# Designing a minibinder for bacterial precorrin-2 dehydrogenase

This largely helical site on bacterial precorrin-2 dehydrogenase mixes greasy side chains with charged ones. The problem for a binder is to cover the hydrophobic surface without stranding charges away from water or a partner.

The target sequence: MGFFPVCLQLEKRRCVVVGGGEVAWRKVEGLLACGAAVKVISPQLQENLARYREAEEIDWLAREYREGDLAGAFLVIAATDDQEVQARVHAEAEQGNLLLNVADVPKWCNLILPAVVRRGEMTIAISTGGASPALAGKLRRQLEGSFGREYEILLRLLAALRPLVLARGGDHRENKRLFKALVAPDLAAWIREERWDLLKEHVHNTLGGDEVLACVNELQRGY

The 63-residue starting binder: DYAYFYLRIRYDKDGFRYFFTYDREFKTDAEAEAERKRLKAEYKAQGINATVYVLRGRRKPGQ

Structure prediction before any mutation:
């Protein structure tokens, strides 16, 4: 595989999408979920993109792409059916050494956008390297069924407990042991089955203290 | 292909922006709008000023 898997932090980073149709719409939603500063370059916008523009969730340059439009971009997505536009976007992105995905033109991509399952802070990304988008889609649906809302809840709990473990003053080895012990049982199953009693007992037995029970109680109240 | 409706939720909390897709889909605009109103009220009860978009998507059968 010639791709190096990474997670990009896009918060407030300039991302340019060339195209305003159905493909652009889906890409823009993914970028917005990551806090990107999105500019769309297209003569027209698909209806959902137009709603985002009206609400000022995106910037819109209401014309065709021109050379120079990628200046300052961190990441570029070309999502138009005009092959000449996509070739010009590729040329400018190469010249500027920009991260680039060109829809349906893998040879011009130095960045691929995998199928994603997202549960709060948990992200599962699936890539077949472009060999089978259909298989990647099938696997995404299978993982969506296997990893439900309980994983979002579990991660919120673990995030709330982490500073309490660190504040105990134990060394790195002791903290690592405690973190592993916390997740050894199937906590996700307990949350899914609403077995808060088991979750509270486990967390208390592992860490001690009434403060940890409060974390579980807060989670339960929001469930 | 067929149309469906979905919700996207945006709010700011503790200096972070959250903008995500609600995990239910709806066959009708009326069903989506009813859930939008319920969600806005639920967030407001938590002290969160959320924007909830009702959006329309399309899906091919079997996807």
């Amino acid at each position: 595989m010639g791709f190096f898997p990474v997670c990009l932090q896009l918060e407030k980073r300039r991302c340019v999408v060339v195209g305003g149709g159905e493909v652009a719409w889906r890409k823009v939603e993914g970028l917005l979920a990551c806090g990107a500063a999105v500019k769309v370059i297209s003569p027209q916008l698909q209806e959902n993109l137009a709603r985002y523009r009206e609400a000022e969730e995106i910037d819109w340059l209401a014309r065709e792409y021109r050379e120079g439009d990628l200046a300052g971009a961190f990441l570029v997505i070309a999502a138009t059916d005009d092959q000449e536009v996509q070739a010009r976007v590729h040329a400018e992105a190469e010249q500027g050494n920009l991260l680039l995905n060109v829809a349906d033109v893998p040879k011009w991509c130095n960045l691929i956008l995998p199928a994603v399952v997202r549960r709060g802070e948990m992200t599962i990304a699936i890539s077949t390297g472009g060999a089978s988008p259909a298989l990647a889609g099938k696997l995404r649906r299978q993982l969506e069924g296997s990893f439900g809302r309980e994983y979002e809840i579990l991660l919120r709990l673990l995030a709330a407990l982490r500073p309490l473990v660190l504040a105990r003053g134990g060394d790195h080895r002791e903290n690592k042991r405690l973190f592993k012990a916390l997740v050894a049982p199937d906590l996700a199953a307990w949350i899914r089955e609403e077995r808060w009693d088991l979750l509270k007992e486990h967390v208390h037995n592992t860490l001690g203290g009434d403060e940890v029970l409060a974390c579980v109680n807060e989670l339960q109240r929001g469930y | 292909d067929y149309a469906y409706f979905y919700l996207r939720i945006r709010y700011d909390k503790d200096g972070f922006r959250y903008f995500f897709t609600y995990d239910r889909e709806f066959k009708t605009d009326a069903e989506a709008e009813a859930e939008r109103k319920r969600l806005k009220a639920e967030y407001k009860a938590q002290g969160i000023n959320a924007t909830v978009y009702v959006l329309r998507g399309r899906r091919k059968p079997g996807q």

All structures and binding effects here are computed rather than measured, and may be mistaken. Each round changes binder residues in the baseline, the best design so far.

1. Does changing Phe19 to Val, Val54 to Glu and Gly57 to Leu raise, lower or preserve binding? Phe19 rests against target Leu32, Tyr52 and Glu57, Val54's backbone hydrogen-bonds to target Arg51, and Gly57 grazes target Trp25. It lowers predicted binding. No reliable pose emerges, so the cause is unclear.

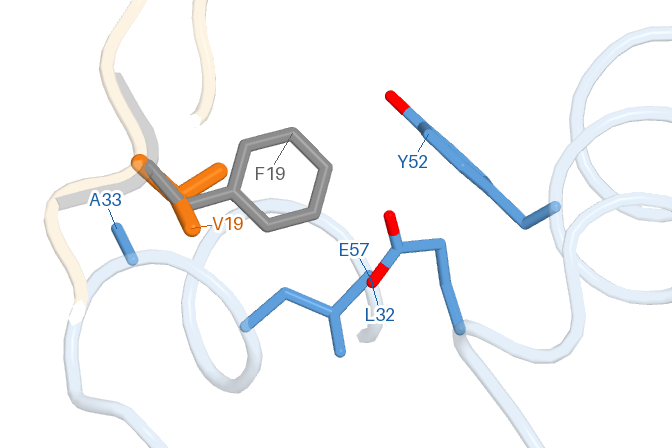
Phe19 to Val, overlaid on the baseline pose, with the old side chain gray, the new orange, and target Leu32, Tyr52 and Glu57 blue. In every panel, a dashed line is a polar contact in that particular model; a bond that most other predictions lack is treated as absent in the text.

2. Would you agree that Tyr4 to Phe with Tyr6 to Glu makes a better binder? Tyr4 has no lasting contact, while Tyr6 packs against and hydrogen-bonds to target Trp25 and Glu29. The prediction disagrees: it binds far worse. Its placement is uncertain, but target Glu29 may repel the new acid.

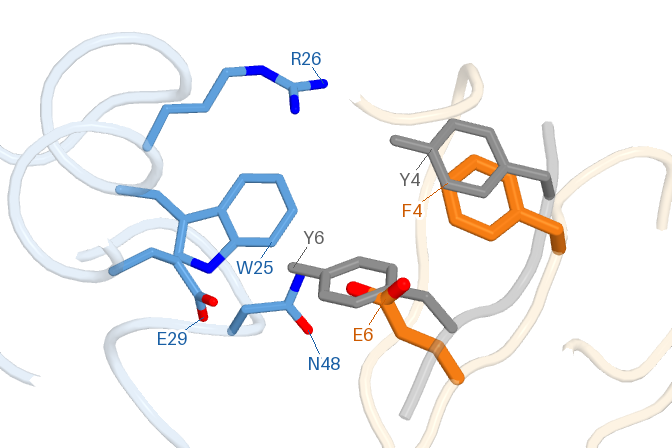
Tyr6 to Glu and Tyr4 to Phe, with target Trp25 and Glu29.

3. Can you order Tyr4 to Trp with Arg10 to Asp without losing binding? Of the two, only Arg10 holds the target, through a salt bridge to its Glu57. No, predicted binding drops sharply. No dependable pose results, plausibly because reversing the charge turns attraction into repulsion.

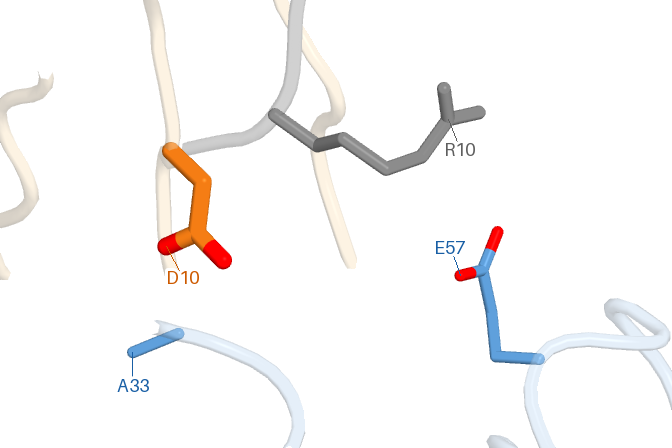
Arg10 to Asp, with target Ala33 and Glu57.

4. What would you expect from Phe19 to Leu with Gly57 to Ala? These replace the ring against target Leu32 and Tyr52 and add a methyl near target Trp25. Expect greatly diminished binding. The contacts are unresolved, but this baseline may need the flat ring, the flexible glycine or both.

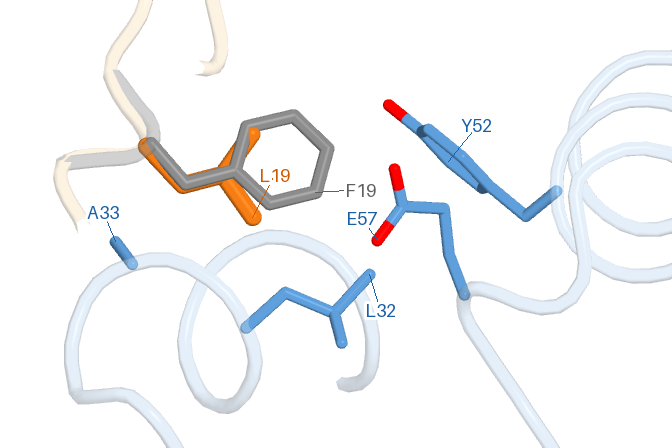
Phe19 to Leu, overlaid on the baseline pose, with target Leu32 and Tyr52.

5. What do Phe19 to Ile and Arg56 to Lys do to binding? Phe19 covers target Leu32, while Arg56 pairs with target Glu47 and bonds through its backbone to target Asn48. They impair predicted binding. The pose is again uncertain, hinting that aliphatic residues replace the ring poorly in this baseline, though no round isolates that change.

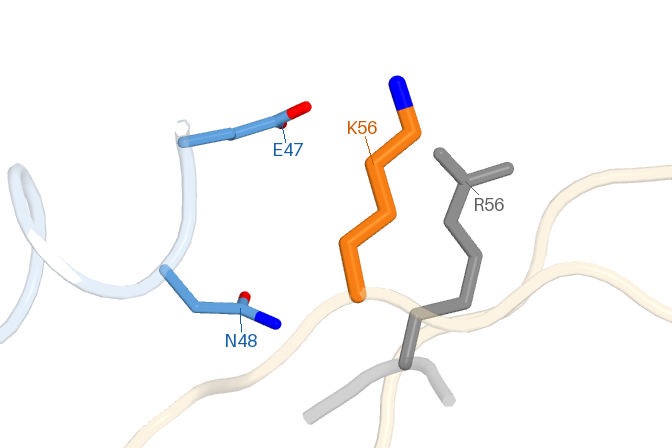
Arg56 to Lys, with target Glu47 and Asn48.

6. Is binding increased, decreased or unchanged by Tyr53 to Val with Arg58 to Trp? Tyr53 touches target Ala55 and hydrogen-bonds to target Glu57, while Arg58 skims target Glu22 and Arg26. Predicted binding is greatly increased, and this becomes the baseline. The binder shifts, setting Val53 against target Arg51 and Tyr52, while Trp58 finds no lasting partner. Binder Arg8 and Arg17 gain salt bridges to target Glu29 and Glu11 respectively, Phe19 reaches target Ala33, and binder Tyr6 loses its hydrogen bonds. The smaller valine may allow this reseating.

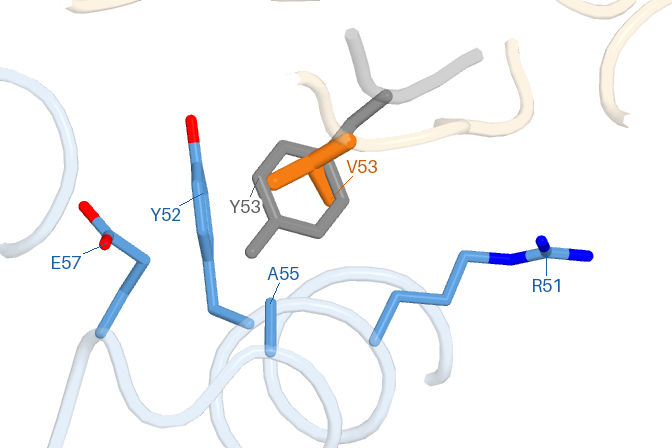
Tyr53 to Val, with target Arg51, Tyr52, Ala55 and Glu57.

7. Do Arg8 to Lys, Phe16 to Tyr and Phe19 to Asp raise, lower or preserve binding? Arg8 pairs with target Glu29, Phe16 brushes target Glu121, and Phe19 covers target Leu32 and Ala33. They roughly preserve predicted binding and are not kept. Lys8 retains the bridge, Tyr16 meets target Glu121 and Arg156, and Asp19 touches only target Ala33. Binder Arg10 now reaches target Leu32, perhaps helping offset the lost ring.

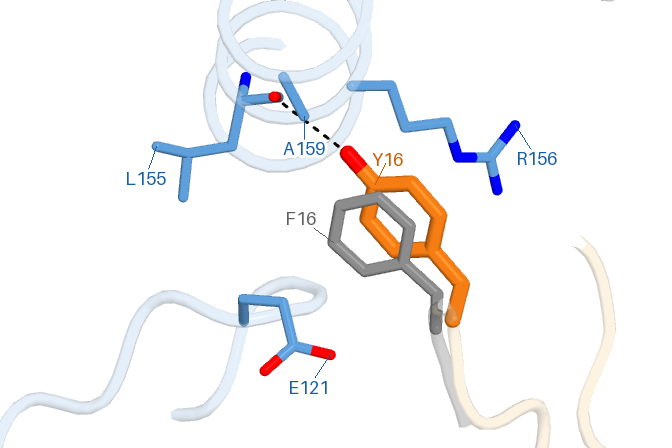
Phe16 to Tyr, with target Glu121 and Arg156.

8. Would you agree that Asp12 to Lys, Thr51 to Ala and Arg56 to Val make a better binder? Asp12 has no regular partner, Thr51 hydrogen-bonds to target Glu57, and Arg56 pairs with target Glu47 near target Arg51. The prediction agrees, and all three enter the baseline. Val56 keeps the packing and backbone bond, while Lys12 and Ala51 graze target Glu11 and Glu57 respectively. Relieving repulsion between the arginines may outweigh the lost salt bridge.

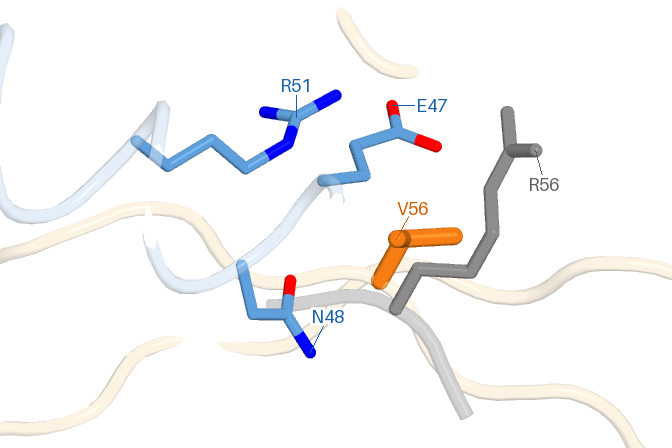
Arg56 to Val, with target Glu47, Asn48 and Arg51.

9. Can you safely order Asp29 to Trp with Val56 to Tyr? Asp29, on the binder's helix, pairs with target Arg51, and Val56 lies against target Glu47. No, predicted binding falls steeply. The docking is unreliable, but a lost salt bridge and crowding are both plausible causes.

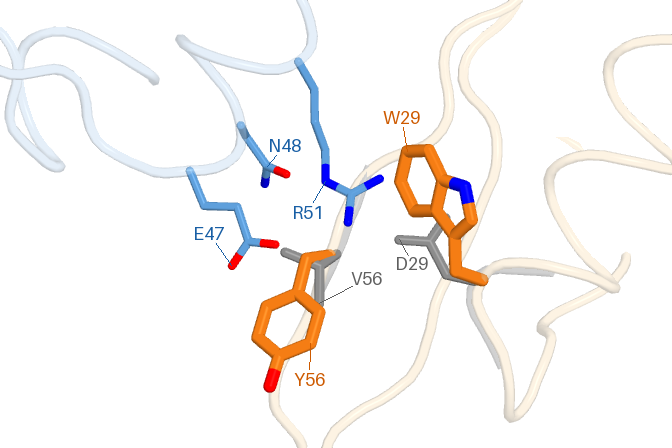
Val56 to Tyr and Asp29 to Trp, overlaid on the baseline pose, with target Glu47 and Arg51.

10. What should follow from Tyr6 to Arg, Arg8 to Gly and Arg10 to Asp? Tyr6 now only skims target Trp25 and Asn48, while the arginines pair with target Glu29 and Glu57. Expect much weaker binding. No convincing complex forms, probably because both bridging side chains are gone.

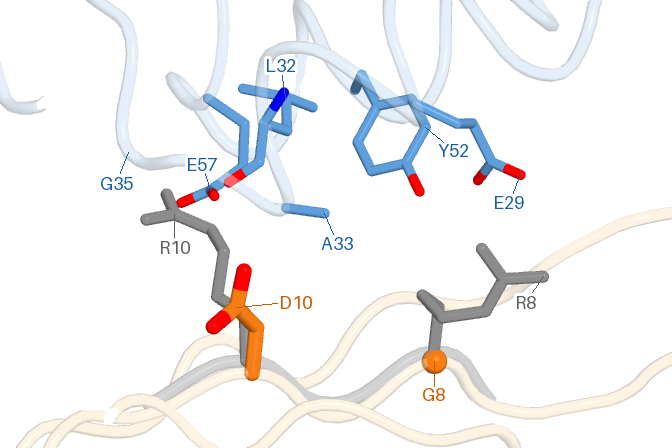
Arg10 to Asp and Arg8 to Gly, overlaid on the baseline pose, with target Glu29 and Glu57.

11. How do Lys12 to Arg and Leu55 to Asn affect binding? Lys12 grazes target Glu11, and Leu55 nestles against target Asn48, Arg51 and Tyr52. They severely impair predicted binding. The new contacts are unknown, but a polar amide probably replaces leucine's greasy surface poorly.

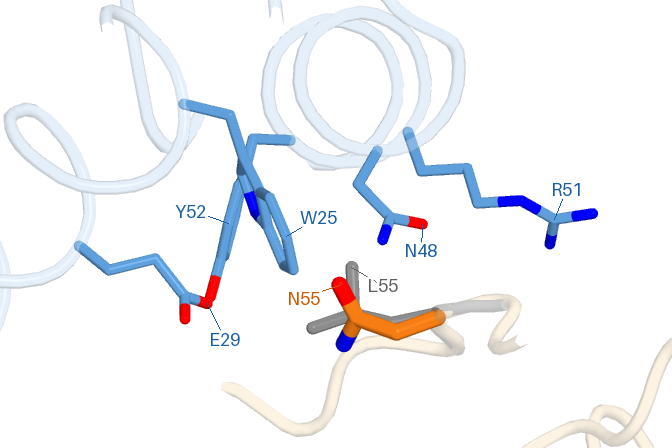
Leu55 to Asn, overlaid on the baseline pose, with target Asn48, Arg51 and Tyr52.

12. Is binding increased, decreased or unchanged by Asp29 to Glu, Val53 to Tyr and Leu55 to Thr? All three old residues contact target Arg51, and the latter two also touch target Tyr52. Predicted binding is greatly decreased. No clear pose emerges; restoring tyrosine may undo the earlier reseating, and threonine offers less hydrophobic surface.

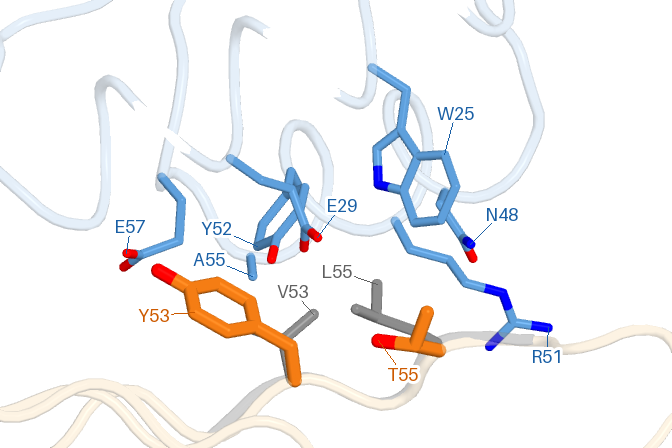
Val53 to Tyr and Leu55 to Thr, overlaid on the baseline pose, with target Arg51 and Tyr52.

13. Do Phe16 to Val and Leu55 to Met raise, lower or preserve binding? Phe16 lies against target Glu121 and Ala159, and Leu55 against target Asn48, Arg51 and Tyr52. They roughly preserve predicted binding, so the baseline stays. Val16 still touches target Glu121, and Met55 keeps target Asn48 and Tyr52, suggesting that a similarly sized hydrophobic residue can replace leucine.

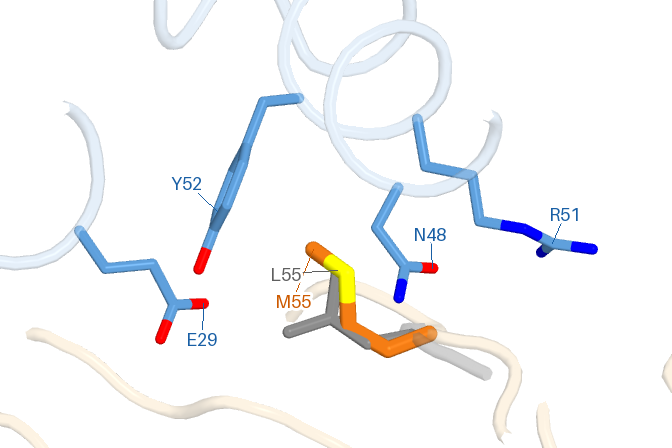
Leu55 to Met, with target Asn48, Arg51 and Tyr52.

14. Would you agree that Tyr6 to Gln with Phe16 to Lys binds better? Tyr6 brushes target Trp25, and Phe16 covers target Glu121 and Ala159. The prediction disagrees: it binds worse. Neither new residue holds a contact, and binder Phe19 and Val53 lose some packing. Position 16 may need hydrophobic character more than a complementary charge.

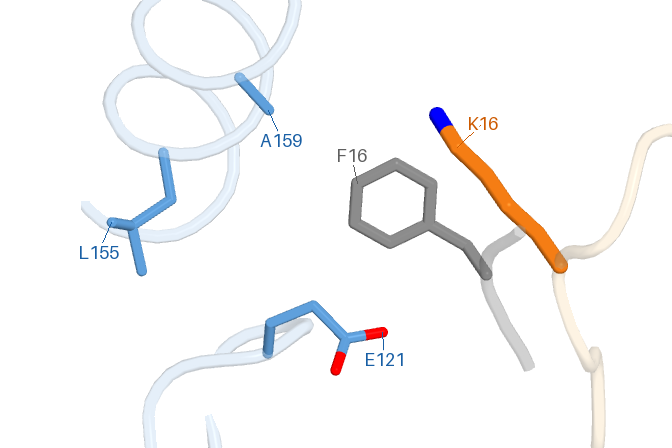
Phe16 to Lys, with target Glu121 and Ala159.

15. Can you order Arg10 to Lys with Val56 to Ser without worry? Arg10 pairs with target Glu57, and Val56 rests on target Glu47. No, predicted binding plunges. The placement is uncertain, but lysine may not match arginine's reach, and serine offers little packing surface.

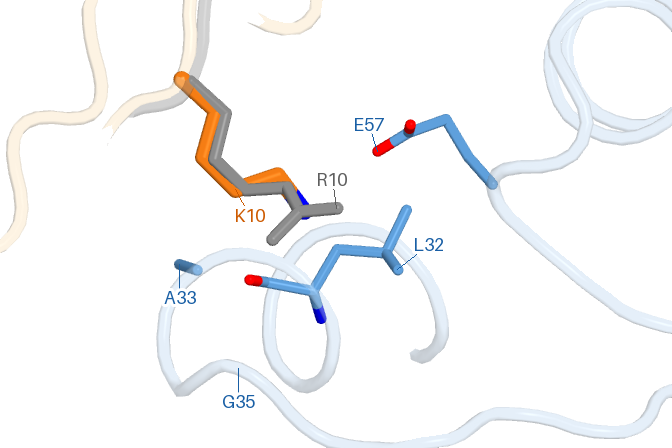
Arg10 to Lys, overlaid on the baseline pose, with target Leu32 and Glu57.

16. What do you expect from Tyr6 to Leu with Arg8 to His? Tyr6 lightly touches target Trp25, and Arg8 pairs with target Glu29. Expect greatly diminished binding. Leu6 has no stable contact, His8 hydrogen-bonds to target Glu29 and Tyr52, and binder Phe19 leaves target Leu32. Histidine, being mostly neutral, probably cannot replace the salt bridge.

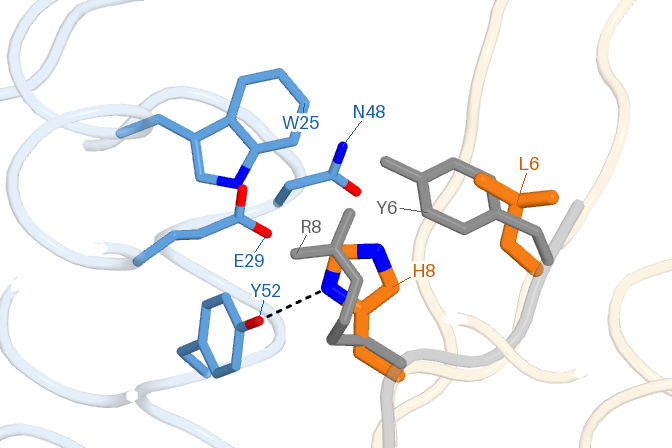
Arg8 to His and Tyr6 to Leu, with target Trp25, Glu29 and Tyr52.

17. What do Arg10 to Lys, Asp29 to Gln and Val56 to Gln do to binding? The old residues meet target Glu57, Arg51 and Glu47 respectively. The changes strongly impair predicted binding. Without a trustworthy pose the blame cannot be divided, though neutral glutamine cannot form aspartate's salt bridge.

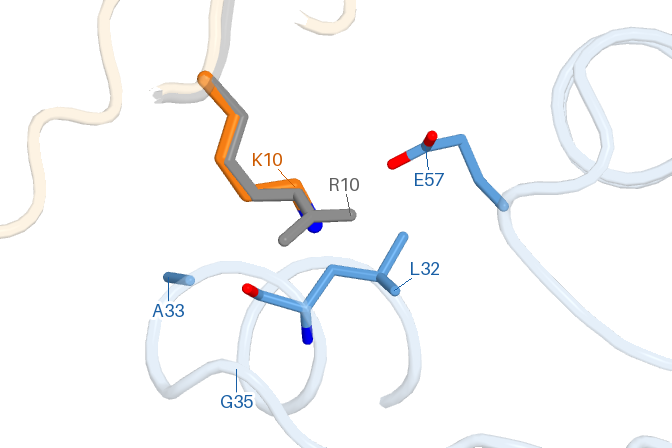
Arg10 to Lys, overlaid on the baseline pose, with target Ala33 and Glu57.

18. Is binding increased, decreased or unchanged by Lys44 to Arg, Val54 to Pro and Trp58 to Tyr? Only Val54 has a lasting contact, its backbone bond to target Arg51. Predicted binding is about unchanged, and the baseline stays. Pro54 keeps that bond, presumably through its carbonyl oxygen. Tyr58 gains a hydrogen bond to target Glu47, while binder Arg17 loses one to target Gln9.

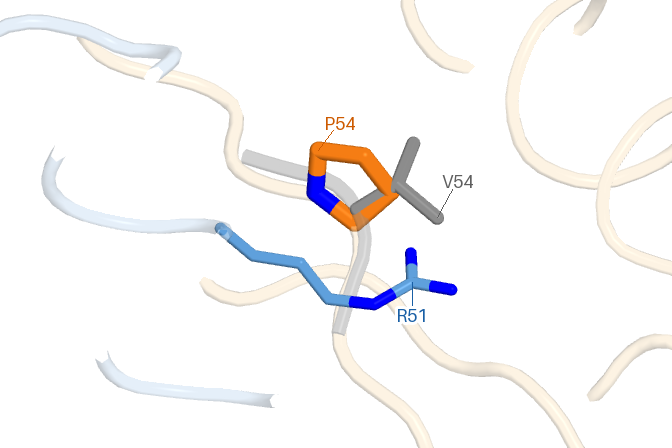
Val54 to Pro, with target Arg51.

The best design comes from round 8 and is predicted to bind far better than the start. It carries Asp12 to Lys, Thr51 to Ala, Tyr53 to Val, Arg56 to Val and Arg58 to Trp.

Its sequence: DYAYFYLRIRYKKDGFRYFFTYDREFKTDAEAEAERKRLKAEYKAQGINAAVVVLVGWRKPGQ

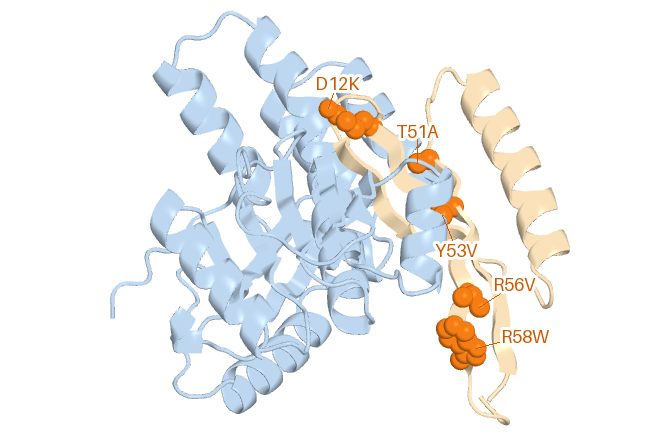
The final complex, with the target pale blue, the binder pale orange and the changed side chains as orange spheres.

For this target, the predictions favor hydrophobic packing supported by salt bridges. Binder Arg8, Arg10 and Arg17 pair with target Glu29, Glu57 and Glu11 respectively, and binder Asp29 with target Arg51. On the binder's third strand, they favor compact valines at 53 and 56, leucine or methionine at 55, and backbone bonds from 54 and 56. Binder Phe16 and Phe19 add packing, though both tolerate some substitution in the shifted pose.

Because changes always come in groups, the cautions are inferences. On the binder, avoid removing the positive charge at 8, replacing Arg10 even with lysine, neutralizing Asp29, placing lysine at 16, or putting bulky rings at 53 or 56 and polar residues at 55 or 56.